# Editing a minibinder against a Paenibacillus LHH domain-containing protein

The target is an LHH domain-containing protein from Paenibacillus.

Target sequence: MDGDGSGGKKSGAEGTGEGRLKPTKLSSERTQLDWLPDKYTAVEVKGSVKVAGKDVDVSRRVYQIEIDKNYVPKDPAAGGLTNKELMSKGKSPYVAKDGVESKVELHHLIQKEPGGMVEIAESTHDKYSSQLHGLVEDGNSFRNDPLLEKQYNNFRSNYWKMRANEE

Starting binder: MSEEERAYEEAQKMAKEFFEEGMTFEEALEKIVEFLKKRNKEVDIEFIKEAVNFIAIMMYESGEQ

Predicted structure:
């Protein structure tokens, strides 16, 4: 273990959440990329998660979209919680555009874990799924590996908890 | 900036330009990889695919307006 407790806002019981700690888990740092449209922010996520009792490095780049942390989704599954509250529980937040509400997904940019990711609305992901089908290289898929699937699920939950406390 | 990070960023800039010209993803990726390999034979193709895939997604989203 890295010697520091995970006292960030991930648990909701500890830490200030004001800036990036030297974490035992996940932290992020923005990367300036002048050619990206304003709606995307690139962050470098660094840290590890536990998988079968071992710390596994899950560092990766994530392209983030804007998320209104105070928004309360209309989807009954959200239980009346704000996006920030959902994210603090490790759950996906929602966006609403032109009156259409959609859950935000993390999408691997290639079918490899760990690997770079993009935040994308579920409805947008559905539109791109056919186009992305032809982009699968003849390499590996992590979806059939139970340890990599567990690794990603742990990353996703901790990622949203981390982002709940980002500025 | 590492040579790998420079290749990643150059791939994104090239992909954006190629897609704006109407090139398919497969055509753009092939040209980008070929170009980058001439300068560095050890370029990480998966890392370049990641870079290009993001630009493709970004371009699709921009076209929804």
């Amino acid at each position: 273990m890295d010697g520091d407790g995970s006292g960030g806002k991930k648990s909701g019981a500890e830490g200030t959440g004001e800036g990036r700690l030297k974490p035992t888990k996940l932290s992020s740092e923005r990367t300036q990329l002048d050619w990206l449209p304003d709606k995307y922010t690139a962050v470098e996520v660094k840290g590890s998660v536990k998988v079968a009792g071992k710390d596994v490095d899950v560092s990766r780049r994530v392209y983030q979209i804007e998320i209104d942390k105070n928004y309360v989704p209309k989807d009954p599954a959200a239980g009346g919680l704000t996006n920030k509250e959902l994210m603090s529980k490790g759950k996906s937040p929602y966006v609403a555009k032109d009156g259409v509400e959609s859950k935000v997904e993390l999408h691997h940019l290639i079918q490899k874990e760990p690997g770079g990711m993009v935040e994308i609305a579920e409805s947008t992901h559905d539109k791109y799924s056919s186009q992305l089908h032809g982009l699968v290289e003849d390499g590996n898929s992590f979806r059939n590996d139970p340890l990599l699937e567990k690794q990603y699920n742990n990353f996703r939950s901790n990622y949203w908890k981390m982002r709940a406390n980002e500025e | 900036m590492s040579e790998e990070e420079r290749a990643y960023e150059e791939a994104q800039k090239m992909a954006k330009e190629f897609f704006e010209e109407g090139m398919t993803f497969e055509e753009a990726l092939e040209k980008i990889v070929e170009f980058l390999k001439k300068r560095n034979k050890e370029v990480d193709i998966e890392f370049i695919k990641e870079a290009v895939n993001f630009i493709a997604i970004m371009m699709y989203e921009s076209g929804e307006q």

Every structure and outcome here comes from computation, not from an assay.

## Tyr8Leu, Glu9Lys and Ile57Ser

Consider Tyr8Leu, Glu9Lys and Ile57Ser together. Do they raise, lower or preserve binding? They are predicted to lower it sharply, leaving no reliable placement. Originally, binder Tyr8 hydrogen-bonds to target Tyr63, Glu9 rests on target Trp35, and Ile57 meets target Tyr128 and Leu132. Any of these changes could be responsible.

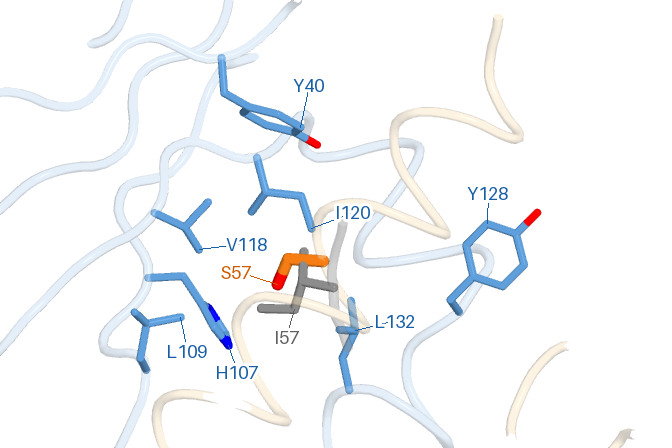
Ile57Ser, with the old side chain gray, the new one orange, and target residues including Tyr128 and Leu132 blue. Throughout, dashed lines are the polar contacts of just the one model drawn; the text follows the consensus of the predictions, so the two can differ.

## Ile55Phe, Ile57Tyr and Glu61Ile

Would Ile55Phe, Ile57Tyr and Glu61Ile strengthen the grip? No, the predicted grip is far weaker, with no dependable pose. The larger rings may crowd the interface, and isoleucine cannot make binder Glu61's hydrogen bond to target Tyr40.

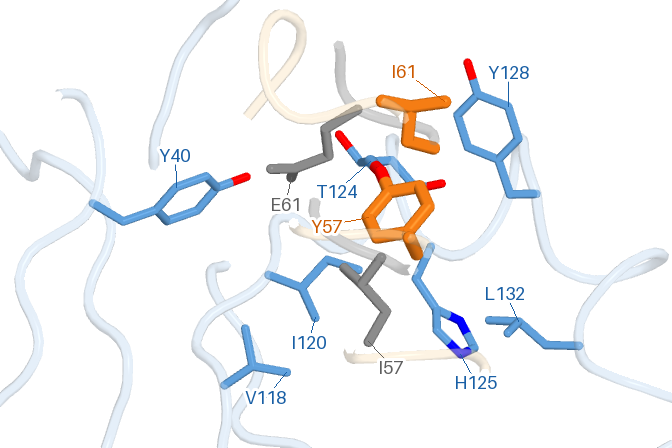
Ile57Tyr and Glu61Ile near target Tyr40, Thr124 and Tyr128.

## Phe54Gln

If the working design acquires Phe54Gln, which way does binding move? Steeply downward, in the prediction. Binder Phe54, on the third helix, sits among target Leu36, Tyr40, Tyr63, Leu109 and Val118. Glutamine keeps only Tyr63 and Leu109, and probably suits this oily hollow poorly.

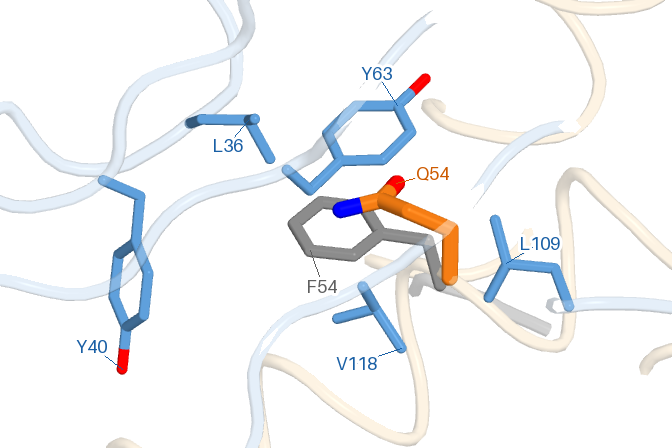
Phe54Gln among target Leu36, Tyr40, Tyr63, Leu109 and Val118.

## Glu9Lys, Gln12Leu and Ser62Lys

Would Glu9Lys, Gln12Leu and Ser62Lys hurt how the binder sticks? Yes, they are predicted to hurt badly, and the pose becomes uncertain. Leucine cannot make binder Gln12's hydrogen bonds to target Trp35 and Tyr63, and the new Lys62 might repel target Lys39. Neither effect is isolated.

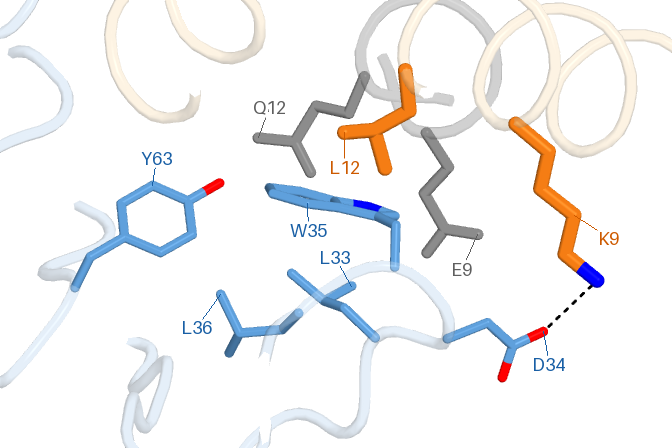
Gln12Leu and Glu9Lys near target Asp34, Trp35 and Tyr63.

## Phe54Leu

Consider Phe54Leu. Does binding rise, fall or hold? Predicted binding falls a long way, and no trustworthy pose emerges. Since leucine and glutamine both fare badly, the hollow around target Tyr40 and Tyr63 seems to need a broad ring as well as hydrophobicity.

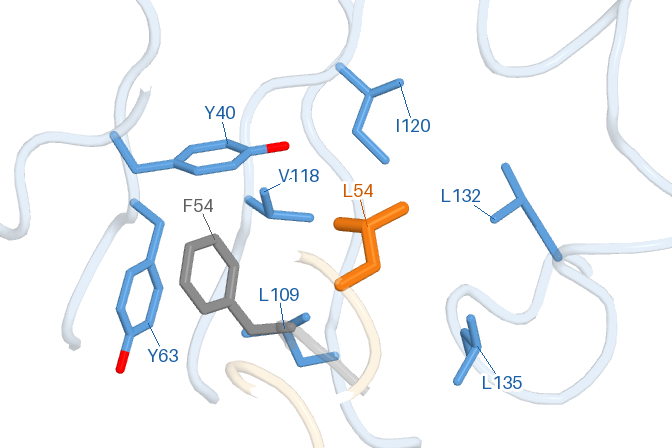
Phe54Leu near target Tyr40, Tyr63, Leu109 and Val118.

## Lys13His, Glu46Ser and Ile57Thr

Would Lys13His, Glu46Ser and Ile57Thr tighten the hold? No, the modelled hold is much looser. Binder His13 only grazes target Trp35, where lysine lay against it, while position 46 remains peripheral. Thr57 touches target Val118 instead of Tyr128 and Leu132. Lost hydrophobic contact is a plausible cause.

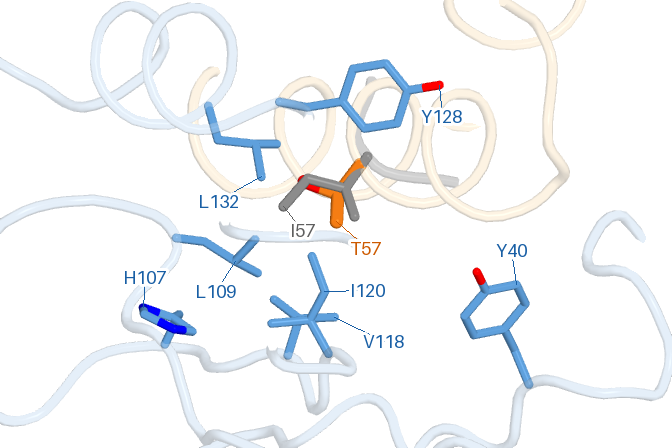
Ile57Thr near target Val118, Tyr128 and Leu132.

## Glu50Gln

Suppose the working design takes Glu50Gln. Where does binding go? Far down, by prediction. Like glutamate, binder Gln50 lies against target Leu109 and Ile110 and hydrogen-bonds to the Gly116 backbone, though it packs less on Gly116. Elsewhere, binder Glu9 and Gln12 lose contacts with target Trp35. These small changes hardly explain so large a drop.

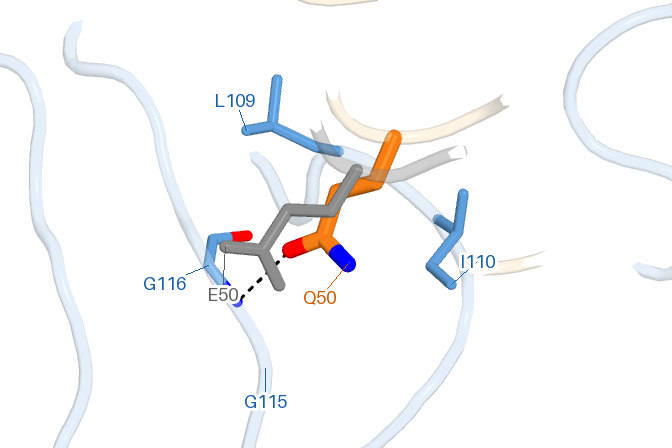
Glu50Gln beside target Leu109, Ile110 and Gly116.

## Ile55Phe

Would Ile55Phe alone hurt? Yes, it is predicted to hurt severely, with no credible docking. Binder Ile55 only brushes target Trp35 and Leu36, so the ring may simply lack room. This edit could account for the earlier loss that included it.

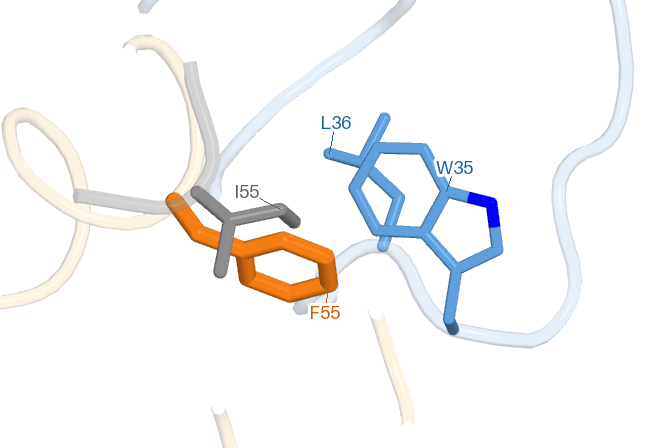
Ile55Phe beside target Trp35 and Leu36.

## Gln12Leu, Lys16Leu and Met58Tyr

Consider Gln12Leu, Lys16Leu and Met58Tyr. Do they raise, lower or preserve binding? They raise predicted binding, and this becomes the working design. Binder Leu12 gives up glutamine's hydrogen bonds but stays on target Trp35, and Leu16 now presses on that ring, which lysine scarcely reached. Tyr58 keeps methionine's contacts with target Leu36, Pro37 and Tyr40. Better hydrophobic cover for Trp35 is a reasonable explanation, although no single edit can take the credit.

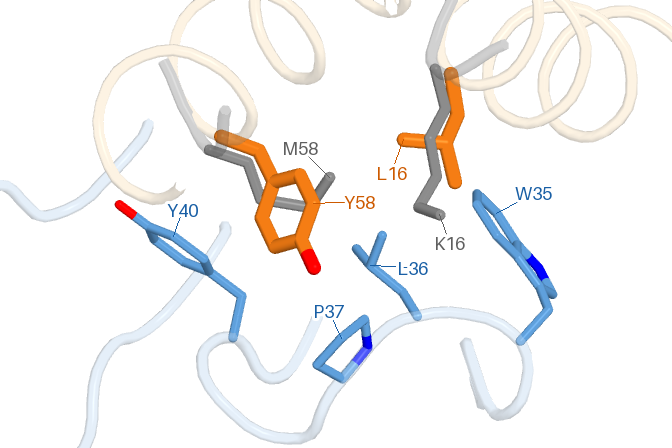
Met58Tyr and Lys16Leu with target Trp35, Leu36, Pro37 and Tyr40.

## Lys49Val, Asn53Phe and Ile55Tyr

Would Lys49Val, Asn53Phe and Ile55Tyr strengthen the grip? No, the computed grip weakens greatly and the placement is unreliable. Phenylalanine cannot make binder Asn53's hydrogen bond to the target Leu109 backbone, and position 55 again receives a ring. Lys49 had only glanced off target Ile110.

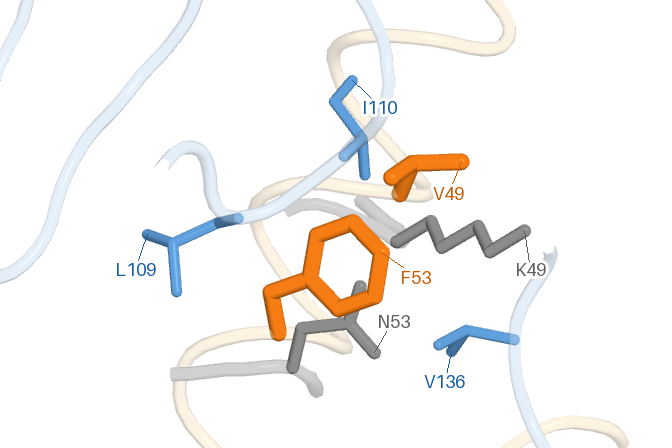
Asn53Phe and Lys49Val laid onto the earlier pose, near target Leu109, Ile110 and Val136.

## Leu16Asp, Ile55Met and Glu61Gln

With Leu16Asp, Ile55Met and Glu61Gln, which way would binding move? Sharply downward in the prediction, without a convincing pose. Aspartate puts a charge where binder Leu16 covered target Trp35, and Glu61's hydrogen-bonding group at target Tyr40 loses its charge. Either could matter, as could Met55.

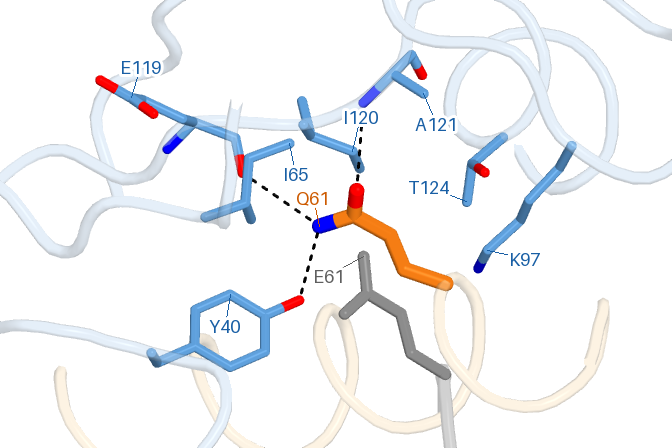
Glu61Gln near target Tyr40, Lys97 and Thr124.

## Asn53Ala

Would Asn53Ala hurt how the binder sticks? Yes, the predicted harm is large, and the binder finds no clear position. Binder Asn53 both leans on target Leu109 and hydrogen-bonds to its backbone. Alanine removes bulk and polarity at once, so either might be missed.

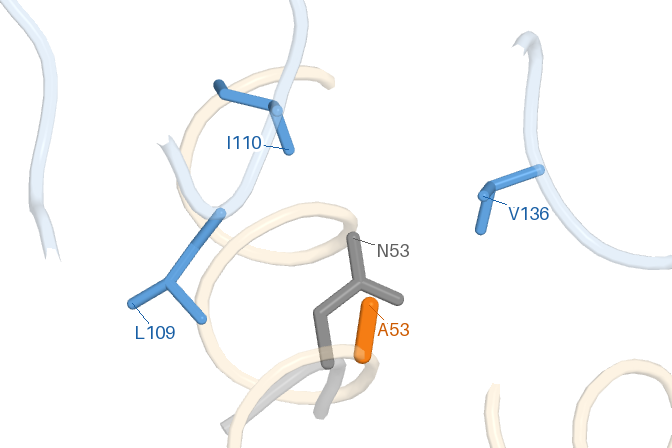
Asn53Ala laid onto the earlier pose, near target Leu109, Ile110 and Val136.

## Tyr8Glu

Consider Tyr8Glu. Does binding rise, fall or hold? It is predicted to rise, and the edit joins the working design. Binder Tyr8 lay against target Arg61. Glutamate forms a salt bridge with that arginine, retains a hydrogen bond to target Tyr63 and touches target Leu33. The pose shifts, bringing binder Met1, Glu5 and Glu9 onto the target's Gln32 to Asp34 loop at the cost of some third-helix contacts. The charge pairing probably helps anchor the first helix.

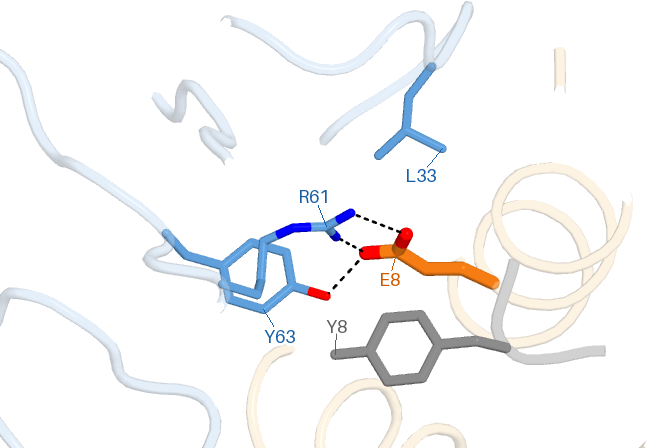
Tyr8Glu with target Leu33, Arg61 and Tyr63.

## Asn53Ala alongside Glu8

Would Asn53Ala strengthen the grip now? No, the predicted grip is much weaker. Binder Asn53 here hydrogen-bonds to the backbones of target Leu109 and Leu135 and touches Val136, whereas alanine only rests on Leu109. The pose moves and binder Glu8 loses its salt bridge, suggesting that position 53 helps seat the whole binder.

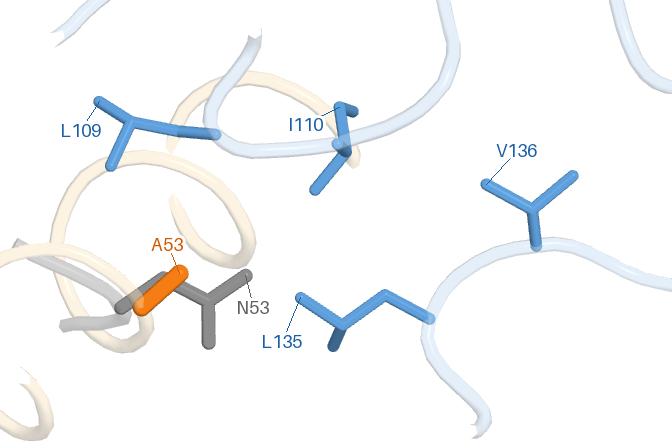
Asn53Ala near target Leu109, Leu135 and Val136.

## Lys49Trp

If the working design gains Lys49Trp, where does binding head? Far downward, by prediction, with no secure pose. Binder Lys49 lies against target Ile110. A bulky, rigid indole may fit less well than that flexible chain, or the charge may matter.

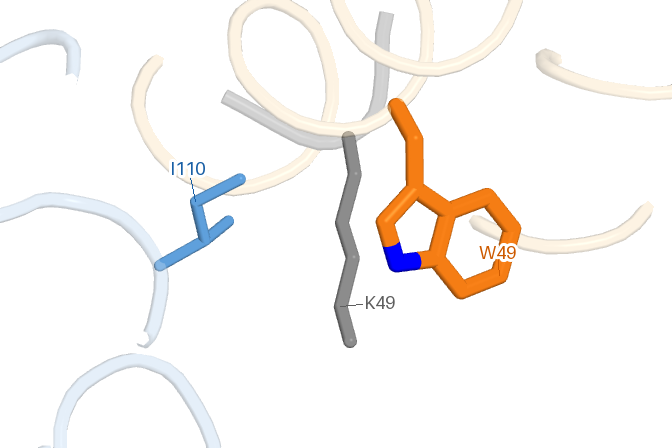
Lys49Trp laid onto the earlier pose, beside target Ile110.

## Glu8Leu

Would Glu8Leu hurt? Yes, it is expected to hurt considerably, leaving the placement in doubt. Leucine can neither pair with target Arg61 nor hydrogen-bond to target Tyr63. Tyrosine and glutamate both make that hydrogen bond, so binder position 8 appears to need a polar tip.

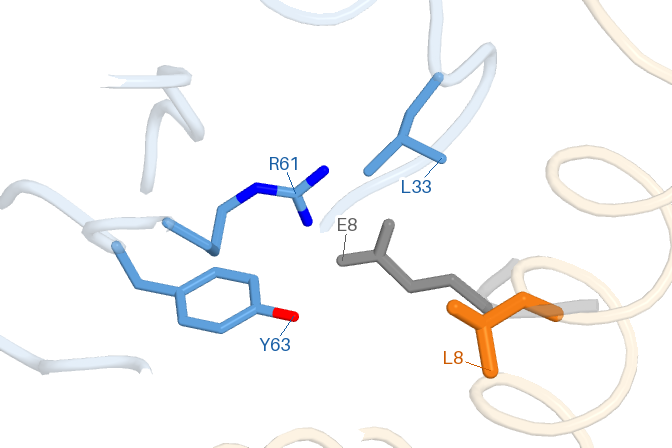
Glu8Leu laid onto the earlier pose, with target Leu33, Arg61 and Tyr63.

## Glu5Lys, Glu9Lys and Ile55Leu

Consider Glu5Lys, Glu9Lys and Ile55Leu. Do they raise, lower or preserve binding? They lower predicted binding substantially. Binder Lys9 replaces a like-charge approach to target Asp34 with a salt bridge. However, position 5 loses its hydrogen bond to the target Gln32 backbone, position 55 leaves target Pro37, and binder Lys13 and Leu16 slip off target Trp35. An attractive charge pair does not guarantee a better interface.

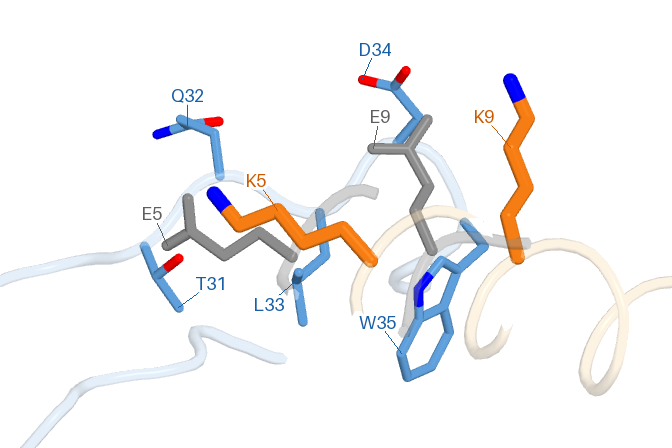
Glu9Lys and Glu5Lys beside target Gln32, Asp34 and Trp35.

## Glu50Ser

Would Glu50Ser strengthen the grip? Yes, it strengthens predicted binding and is carried forward. Binder Ser50 only skims target Leu109, Ile110 and Gly116, giving up glutamate's packing and its hydrogen bond to the Gly116 backbone. Meanwhile, binder Glu5 settles onto target Thr31 and Gln32. The contacts leave the gain largely unexplained. Since neutral glutamine fared badly in the starting binder, smaller size is a likelier reason than lost charge.

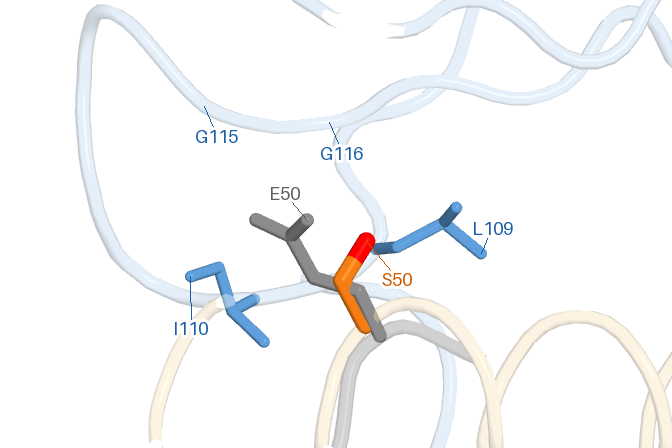
Glu50Ser beside target Leu109, Ile110 and Gly116.

## Asn53Val

Suppose the working design acquires Asn53Val. Which way does binding move? Probably nowhere: the prediction stays about level, so asparagine remains. Binder Val53 lacks the backbone hydrogen bond but still packs against target Leu109, which binder Ser50 now also contacts. Set beside alanine, this suggests that moderate bulk matters more than the hydrogen bond, although the surrounding sequences differ.

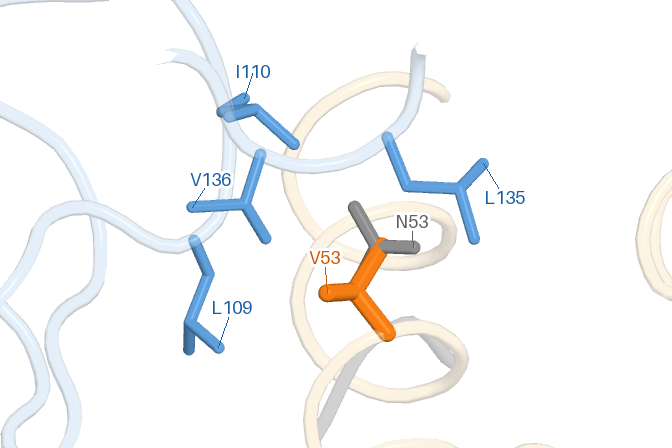
Asn53Val near target Leu109, Leu135 and Val136.

## What this target wants from a binder

The best design carries Tyr8Glu, Gln12Leu, Lys16Leu, Glu50Ser and Met58Tyr. It is predicted to bind far better than the starting binder, with a confidently modelled interface.

Final binder: MSEEERAEEEALKMALEFFEEGMTFEEALEKIVEFLKKRNKEVDIEFIKSAVNFIAIYMYESGEQ

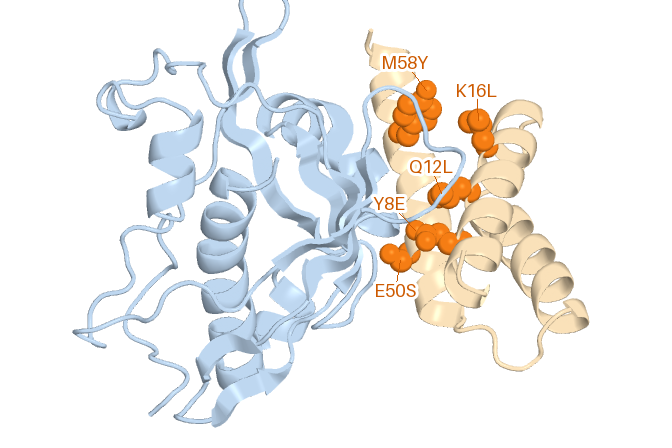
The final complex, with the target pale blue, the binder pale orange and the side chains that differ from the start as orange spheres.

On the binder's first helix, the predictions favor glutamate at position 8, facing target Arg61 and Tyr63. They also favor leucines at 12 and 16 over target Trp35, though these succeed only as a set with binder Tyr58, which rests on target Pro37 and Tyr40.

On the third helix, they favor phenylalanine at 54, in the hollow lined by target Tyr40, Tyr63, Leu109 and Val118. Beside target Leu109, they prefer a small serine at 50 and a medium-sized asparagine or valine at 53. Binder Ile57 and Glu61 seem worth keeping, although neither is changed alone.

The predictions argue against leucine at 8, tryptophan at 49, glutamine at 50, alanine at 53, leucine or glutamine at 54, and phenylalanine at 55. Lysine at 9 appears only in much weaker predicted binders, but always with other edits, so its own effect remains uncertain.